The binder, an antibody Fv, covered a surface of large ribosomal subunit protein uL30 made of loops, short stretches of helix and a few strand residues. Acidic and basic side chains lay there alongside exposed aromatic ones.

Target sequence: MWAVIRLRGNVNVRKEIKDTLEMLHLKRKFSCVLLPENDSYKGMLRKVKDYVTWGEVNEDILKKLFEKRGRIGRKRLSDNLDLIGVKSVDEVIKRFQNGEKLKDIGLRPFFGLTPPSKGFKKSIIRHYPKGELGYRGEKINELLERMI

Starting Fv: VH: QVQLTESGPGLVAPSQSLSITCTVSGFTSTLYNDHWVRQPPGKGLEWLVVIYSDGSTDYNSALKSRLSISKDNSKSQVFLKMNSLQTDDTAMYYCARVSEDYYWGQGTTLTVSS VL: DIELTQSPATLSVTPGDSVSLSCRASQSEDGNYHWYQQKSHESPRLLIKYTSELMSGIPSRFSGSGSGTDFTLSINSVETEDFGMYFCQQYFMSVWTFGGGTKLEIK

Predicted complex (target, then binder):
Amino acid sequence: MWAVIRLRGNVNVRKEIKDTLEMLHLKRKFSCVLLPENDSYKGMLRKVKDYVTWGEVNEDILKKLFEKRGRIGRKRLSDNLDLIGVKSVDEVIKRFQNGEKLKDIGLRPFFGLTPPSKGFKKSIIRHYPKGELGYRGEKINELLERMI
Amino acid sequence: QVQLTESGPGLVAPSQSLSITCTVSGFTSTLYNDHWVRQPPGKGLEWLVVIYSDGSTDYNSALKSRLSISKDNSKSQVFLKMNSLQTDDTAMYYCARVSEDYYWGQGTTLTVSS
Amino acid sequence: DIELTQSPATLSVTPGDSVSLSCRASQSEDGNYHWYQQKSHESPRLLIKYTSELMSGIPSRFSGSGSGTDFTLSINSVETEDFGMYFCQQYFMSVWTFGGGTKLEIK
């Protein structure tokens, strides 16, 4: 499962890139989405690689992301489990991992993150490992820990 | 403890098909990908294929026409099939599971000989 | 597709020597570079992730460096247990590419 974070804003973004970011629900800077690992999403990520960073999310970070950033409309998932008839955040995560879409569970299809604590360590215009953009593998979990 | 075990036919005649199974035990995460890698005797490692969590795949382009991968999540098994075997397909075949850690099987030997 | 060229193919050393193993990529692409050790009759063992990150349980005499197309595995004061094959790997979104390997053998 890839976690994808938008790191750059809308200034001078080509239409094709902007449309792909919007199809991914990455409309705003520091939005995060979760994608199944497949060829279709691989192609989309390559197209937007100058605006996002992504990698393989682990279970600990996935749980924190849903607990702290999961939303039902404007409301926190963790405080409003009754609105979608579940007993725990873990139940939502299980349904999502079984292929159910966040929208169909009742959640926003994206997560709003904060800027990373202590800022970015590298350039936001260069690709990993020289910068923050593009594919970073499991290193996505270190960045997410600072943004959740 | 996580263990990967490959099982296969050992010896196969040319032009026949390989079918090998990787069985995974002691693994509790749902976030992983599974790979097959082969190593001819005295030679280097050759990546063959990955199967992703959603069942989609990427193949080594040179071997794609002869390879297929599938899995049975209920049995924790991954299956590699290779068609039209030749003597140069003789190798050790490894499965590997990648998550936070990299887990390798001990390998299973395939000999293709008449 | 990316190709990885490892050199030398064979490196003969005496225990206590320090050595460097080279891995060169055919092009500079997004991706991550890992190093494996394989001893005789064993499965590959991951030594280093992401060019320079030493895996847990790997001795500190191993180190990795590099950028762009040029990557290096260094062993400071080779021990007898270090003899075997060494492979570099490029990892990009679960697609793997291996180098041809370097055999480290006793002189």
């Amino acid at each position: 499962m890839w976690a994808v974070i938008r790191l750059r804003g809308n200034v001078n973004v080509r239409k094709e890139i902007k449309d792909t970011l919007e199809m991914l629900h990455l409309k705003r800077k520091f939005s995060c989405v979760l994608l199944p690992e497949n060829d279709s999403y691989k192609g989309m990520l390559r197209k937007v690689k100058d605006y996002v960073t992504w990698g393989e999310v682990n279970e600990d970070i996935l749980k924190k992301l849903f607990e702290k950033r999961g939303r039902i409309g404007r409301k926190r998932l963790s405080d409003n489990l009754d609105l979608i008839g579940v007993k725990s955040v873990d139940e939502v995560i299980k349904r999502f991992q079984n292929g159910e879409k966040l929208k169909d569970i009742g959640l926003r299809p994206f997560f709003g993150l904060t800027p990373p604590s202590k800022g970015f360590k590298k350039s936001i215009i260069r690709h990993y490992p020289k910068g923050e953009l593009g594919y970073r593998g499991e290193k996505i979990n270190e960045l997410l820990e600072r943004m959740i | 403890q996580v263990q990967l075990t490959e099982s296969g036919p050992g010896l196969v005649a040319p032009s026949q098909s390989l079918s090998i199974t990787c069985t995974v035990s002691g693994f509790t995460s749902t976030l992983y990908n599974d790979h097959w890698v082969r190593q001819p005797p005295g030679k280097g490692l050759e990546w063959l294929v990955v199967i992703y969590s959603d069942g989609s795949t990427d193949y080594n382009s040179a071997l794609k026409s002869r390879l297929s991968i599938s899995k049975d999540n209920s049995k924790s098994q991954v299956f590699l099939k290779m068609n039209s075997l030749q003597t140069d397909d003789t190798a050790m075949y490894y499965c590997a599971r990648v998550s936070e850690d990299y887990y390798w099987g001990q390998g299973t030997t395939l000999t293709v000989s008449s | 597709d990316i190709e990885l060229t490892q050199s030398p193919a064979t490196l003969s050393v005496t225990p206590g020597d320090s050595v460097s193993l080279s891995c060169r990529a055919s092009q500079s692409e997004d991706g991550n570079y890992h190093w494996y050790q394989q001893k005789s009759h064993e499965s590959p063992r991951l030594l280093i992730k992401y060019t320079s990150e030493l895996m847990s349980g790997i001795p500190s005499r191993f180190s990795g460096s590099g950028s762009g197309t040029d990557f290096t595995l260094s062993i400071n004061s080779v021990e007898t247990e270090d003899f075997g094959m060494y492979f570099c790997q490029q990892y990009f979104m679960s697609v793997w590419t291996f180098g041809g390997g370097t055999k480290l053998e006793i002189k």

All structures and binding effects here were computed and would need confirming by experiment. Numbering is sequential along each chain. Binder residues carry HC (heavy chain) or LC (light chain), and unprefixed residues belong to the target.

The starting design was the first lead. Its HC lay along Pro36 to Lys42 and reached Asn58, Glu59 and Gln97, while its LC covered Trp2, Leu45, Arg46, Trp54 and the stretch from Tyr135 to Lys139.

## Variant 1: LC 50 and 92

For this binder, LC Tyr50Leu + LC Phe92Lys was predicted to hinder binding severely. LC Tyr50, in CDR-L2, had rested against Glu138 and Lys139 and hydrogen-bonded to the Glu138 backbone. LC Phe92, in CDR-L3, had leaned on Arg46 and Tyr135.

The variant could not be placed reliably, so its contacts were unknown. Leucine lacks tyrosine's hydroxyl, and lysine would bring positive charge near Arg46, so either mutation could have been responsible.

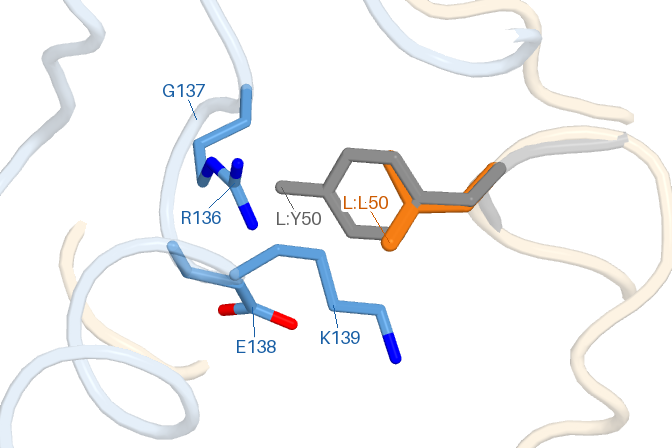
LC Tyr50Leu, overlaid on the earlier pose beside Arg136, Gly137, Glu138 and Lys139, with the old side chain gray, the new one orange and target residues blue. Here and below, any dashes link polar atoms that lie close in one sampled model; the description keeps to bonds found in a majority of the models.

## Variant 2: HC 58 and LC 49

The binder with HC Asp58Asn + LC Lys49Phe fell far short of the current lead in predicted binding. HC Asp58, in CDR-H2, had formed a salt bridge with Lys42 while sitting near the like-charged Asp39. The framework residue LC Lys49 had touched Glu138 and paired with its charge.

Again no trustworthy pose emerged. Both mutations removed a salt bridge partner, and their effects could not be separated.

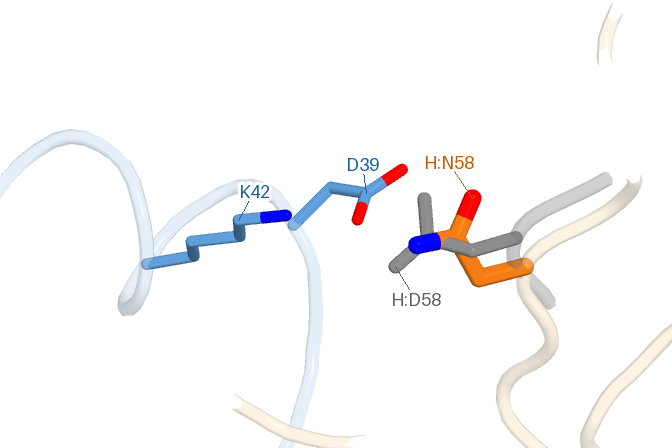
HC Asp58Asn with Asp39 and Lys42.

## Variant 3: HC 58

Summary for HC Asp58Lys: a neutral change in predicted binding. The salt bridge gave way to a like-charge encounter with Lys42, and HC Asp54 lost its hydrogen bond to Asn38.

With both Asp39 and Lys42 nearby, either charge probably met some repulsion. The bridge therefore looked dispensable, casting suspicion on LC Lys49Phe in the previous variant.

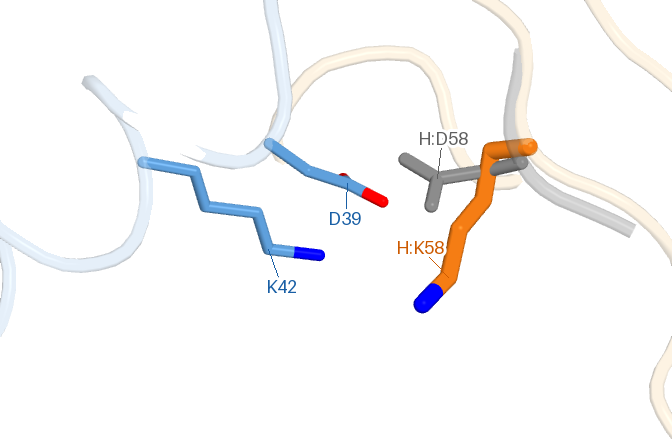
HC Asp58Lys with Asp39 and Lys42.

## Variant 4: HC 53

For this binder, HC Ser53Asn was modelled as binding-neutral and was not kept. Neither side chain made lasting contact with the target from this CDR-H2 position. Elsewhere, LC Glu53 came close to the like-charged Glu142 without evident cost.

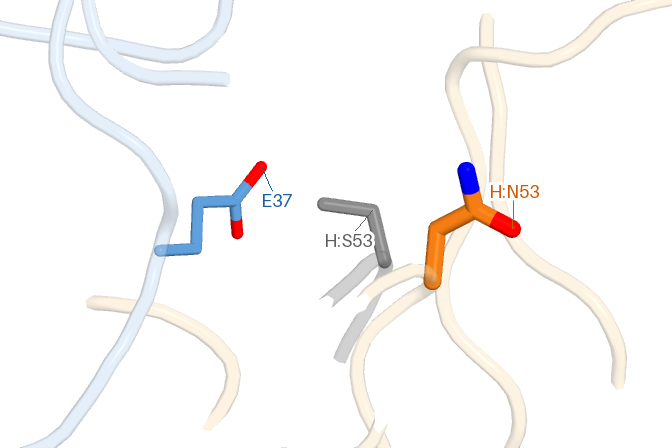
HC Ser53Asn with Glu37.

## Variant 5: HC 33

The binder with HC Asn33Arg was predicted to outbind the current lead and replaced it. In CDR-H1, asparagine had hydrogen-bonded to Glu37. Arginine formed a salt bridge there and also lay against Glu56.

A long, positive side chain plausibly suited these two acids well enough to outweigh the loss of the hydrogen bond between HC Asp54 and Asn38.

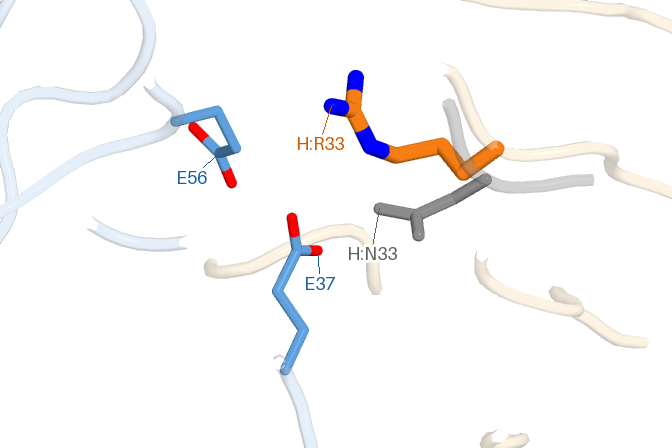
HC Asn33Arg with Glu37 and Glu56.

## Variant 6: LC 32 and 91

Summary for LC Asn32Val + LC Tyr91Glu: a predicted improvement, and both were carried forward. LC Asn32, in CDR-L1, had only grazed Tyr128 and Tyr135 through Gly137, whereas valine settled against both tyrosines. In CDR-L3, LC Tyr91 had hydrogen-bonded to Glu56 in the current lead, while glutamate merely brushed Tyr135.

HC Arg33 also packed against Glu37, HC Tyr52 gained a hydrogen bond to Lys42 and LC Tyr50 reached Gly137, though LC Met93 lost a backbone hydrogen bond to Tyr135. Nonpolar packing by valine was an appealing explanation, but neither mutation was tested alone.

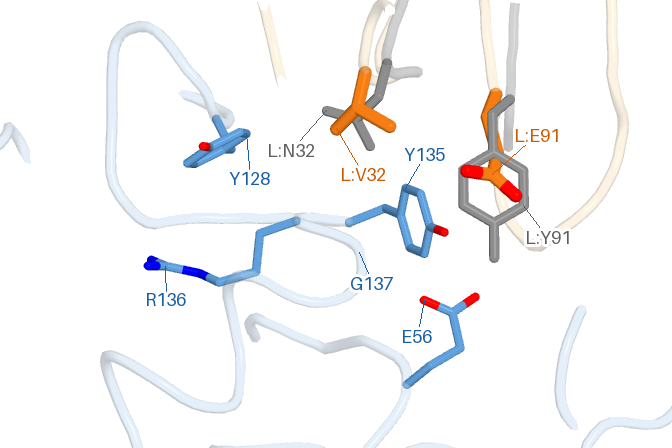
LC Asn32Val + LC Tyr91Glu with Glu56, Tyr128, Tyr135, Arg136 and Gly137.

## Variant 7: HC 100 and LC 92

For this binder, HC Glu100Gly + LC Phe92Tyr left predicted binding about level, so the current lead stayed. HC Glu100, in CDR-H3, had touched and hydrogen-bonded to Asn58, while glycine only skimmed Glu138. Tyrosine at LC 92 kept the Tyr135 contact but gave up Arg46 and Trp54.

HC Arg33 also lost its packing and salt bridge with Glu37. Against this, LC Asp30 gained a hydrogen bond to His127. The contacts did not explain why so many losses cost so little.

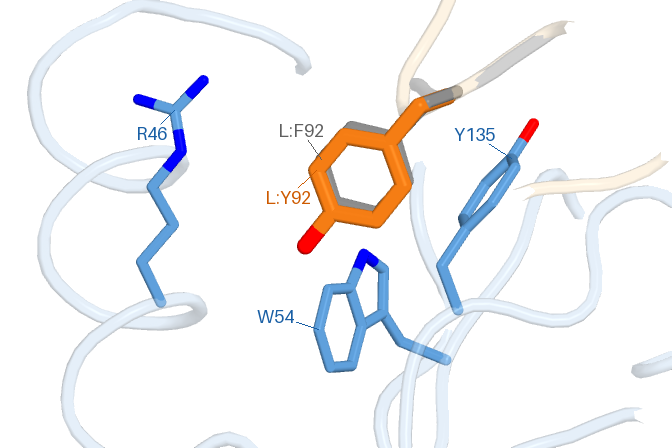
LC Phe92Tyr with Arg46, Trp54 and Tyr135.

## Variant 8: HC 56

The binder with HC Ser56Asp was predicted to underperform the current lead by a wide margin. Like serine, aspartate at this CDR-H2 position rested on Asn38, and it added a hydrogen bond to the Asp39 backbone. HC Tyr52 lost its bond to Lys42.

That exchange hardly accounted for so large a drop. Charge crowding was a likelier cause, since HC Asp54, HC Asp56 and HC Asp58 now all faced a segment bearing Glu37 and Asp39.

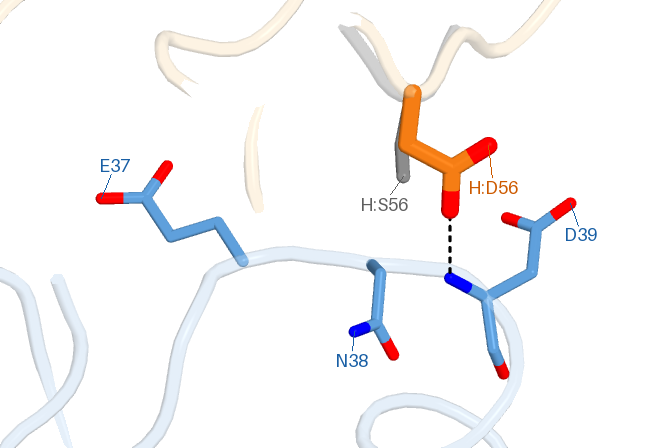
HC Ser56Asp with Glu37, Asn38 and Asp39.

## Variant 9: HC 33 and 100

Summary for HC Arg33His + HC Glu100Lys: a predicted setback. Histidine scarcely reached Glu37 and Glu56, losing arginine's packing and salt bridge. Lysine abandoned Asn58 and made only glancing contact with Glu138.

LC Val32 gained contact with Arg136 and LC Ser94 hydrogen-bonded to Glu56, while HC Tyr52 lost its bond to Lys42. Because an earlier variant had tolerated losing HC Glu100, the shorter, mostly uncharged histidine was the likelier culprit, though this was not isolated.

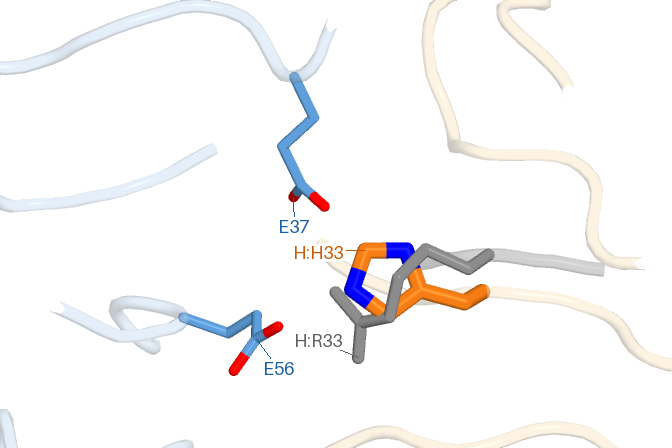
HC Arg33His with Glu37 and Glu56.

## Variant 10: HC 29

For this binder, HC Ser29His made little predicted difference and was not adopted. Serine and histidine both hydrogen-bonded to Glu59 from CDR-H1, suggesting that a donor of either size would do.

The shifts at LC Val32, LC Ser94 and HC Tyr52 seen in the previous variant recurred, so they were unlikely to explain its setback.

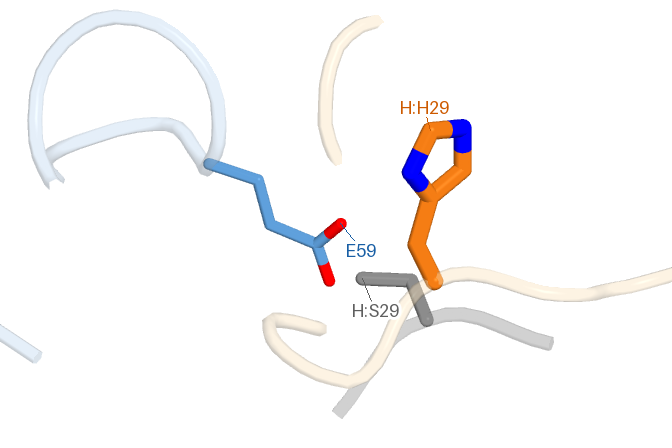
HC Ser29His with Glu59.

## Variant 11: HC 56 and LC 92

The binder with HC Ser56Asp + LC Phe92Tyr trailed far behind the current lead in modelled binding. The aspartate lost serine's packing on Asn38, only grazing it and Glu37, and the tyrosine again kept just Tyr135. LC Ser94 gained a hydrogen bond to Glu37, but HC Arg33 stopped packing there and HC Tyr52 released Lys42.

HC Ser56Asp alone had produced a similar drop, so the crowded acids probably remained the main problem.

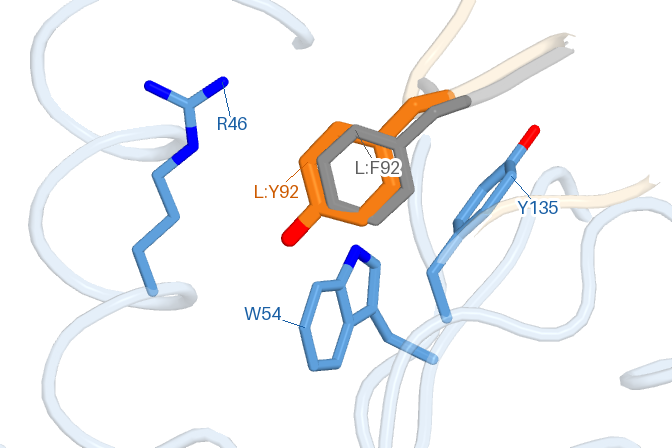
LC Phe92Tyr with Arg46, Trp54 and Tyr135.

## Variant 12: HC 56 and 58

Summary for HC Ser56Asp + HC Asp58Asn: an improvement in predicted binding, making this the current lead. HC Asp56 rested on Asn38 and hydrogen-bonded to the Asp39 backbone, as in variant 8. HC Asn58 gave up the Lys42 salt bridge but replaced the repulsion from Asp39 with a hydrogen bond. LC Phe92 gained contact with Lys42, while HC Arg33 lost packing on Glu37 and HC Tyr52 lost its Lys42 bond.

The only sequence difference from variant 8 was HC Asp58Asn, so that mutation turned a large predicted loss into a gain, probably by relieving the charge crowding. Whether HC Asp56 itself helped remained unknown.

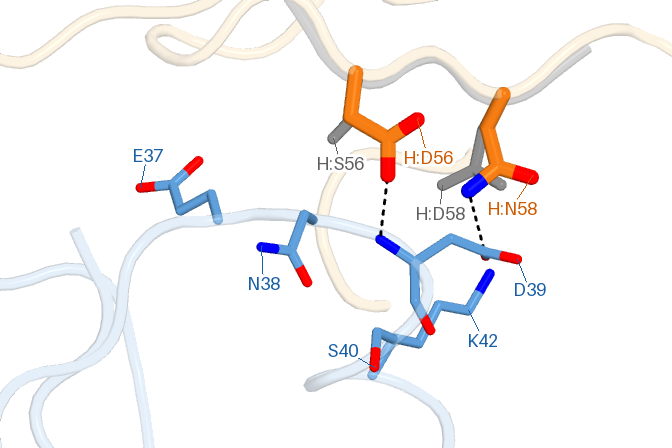
HC Ser56Asp + HC Asp58Asn with Glu37, Asn38, Asp39, Ser40 and Lys42.

## Variant 13: HC 58 and 102

For this binder, HC Asn58Asp + HC Tyr102Asp was predicted to weaken binding sharply. Aspartate at HC 58 regained the Lys42 salt bridge but again faced Asp39 with a like charge instead of a hydrogen bond. Neither residue at HC 102, in CDR-H3, held a steady target contact.

Among other shifts, HC Asp54 lost its bond to Asn38, and LC Val32 traded Tyr135 for Arg136. Rebuilding the three-aspartate cluster fitted the earlier losses, although HC Tyr102Asp may have contributed indirectly.

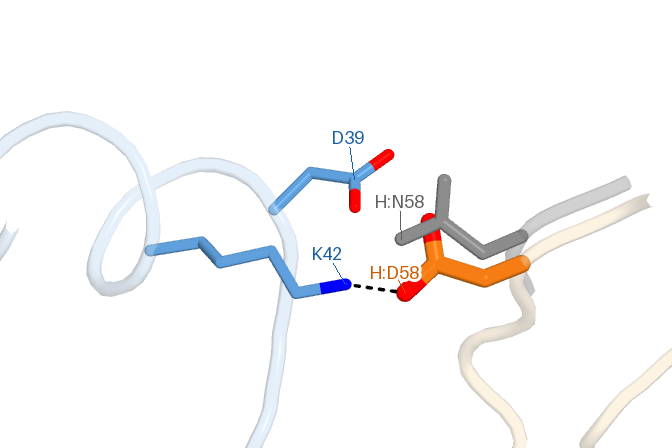
HC Asn58Asp with Asp39 and Lys42.

## Variant 14: HC 99 and LC 92

The binder with HC Ser99Thr + LC Phe92Leu was computed to underperform the current lead. In CDR-H3, serine had made no lasting contact, and threonine only brushed Glu138. LC Phe92 had spanned Lys42, Arg46, Trp54 and Tyr135, whereas leucine retained just Tyr135.

LC Met93 also lost Leu45, while HC Thr30 gained a hydrogen bond to Glu59 and LC Asp30 touched His127. Losing the aromatic ring may have mattered, but tyrosine had shed similar contacts in a neutral variant, so contacts alone did not settle the cause.

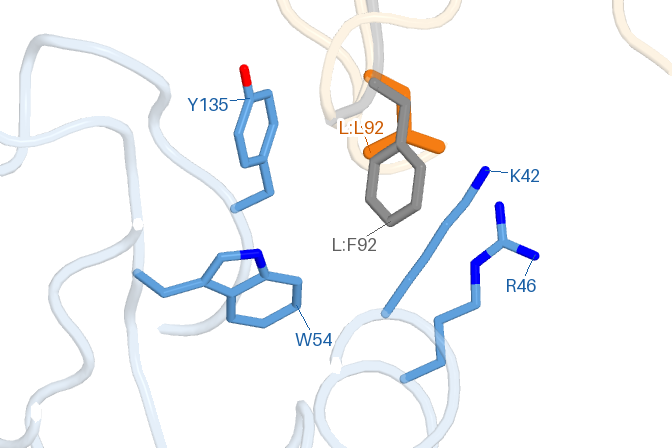
LC Phe92Leu with Lys42, Arg46, Trp54 and Tyr135.

## What the predictions favored

Variant 12 was the best design overall, with a confidently modelled interface and far better predicted binding than the start. It carried HC Asn33Arg + HC Ser56Asp + HC Asp58Asn + LC Asn32Val + LC Tyr91Glu.

Final Fv: VH: QVQLTESGPGLVAPSQSLSITCTVSGFTSTLYRDHWVRQPPGKGLEWLVVIYSDGDTNYNSALKSRLSISKDNSKSQVFLKMNSLQTDDTAMYYCARVSEDYYWGQGTTLTVSS VL: DIELTQSPATLSVTPGDSVSLSCRASQSEDGVYHWYQQKSHESPRLLIKYTSELMSGIPSRFSGSGSGTDFTLSINSVETEDFGMYFCQQEFMSVWTFGGGTKLEIK

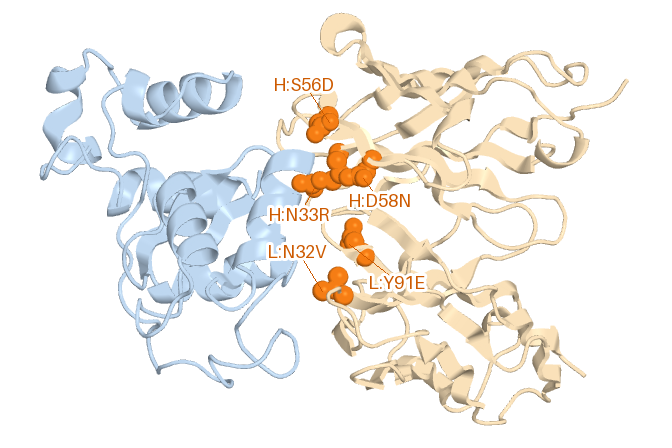
The final complex, with the target pale blue, the binder pale orange and the side chains that differ from the start as orange spheres.

On the HC side, the predictions favored arginine at HC 33, facing Glu37 and Glu56, and a neutral hydrogen-bonding residue at HC 58, facing Asp39, when HC 56 was aspartate. HC 29 accepted either donor tried against Glu59.

On the LC side, they favored designs with nonpolar valine at LC 32 against Tyr128 and Tyr135, introduced together with LC Glu91. An aromatic ring at LC 92 looked preferable, sitting beside LC Met93, which covered Trp2, Lys42, Leu45, Trp54 and Tyr135 and was never varied. LC Lys49 and LC Tyr50 seemed worth keeping against Glu138, though each was changed only as part of a pair.

The clearest thing to avoid was having aspartates at HC 54, 56 and 58 together opposite Glu37 and Asp39. Every variant with all three was predicted to bind far worse than the lead it came from.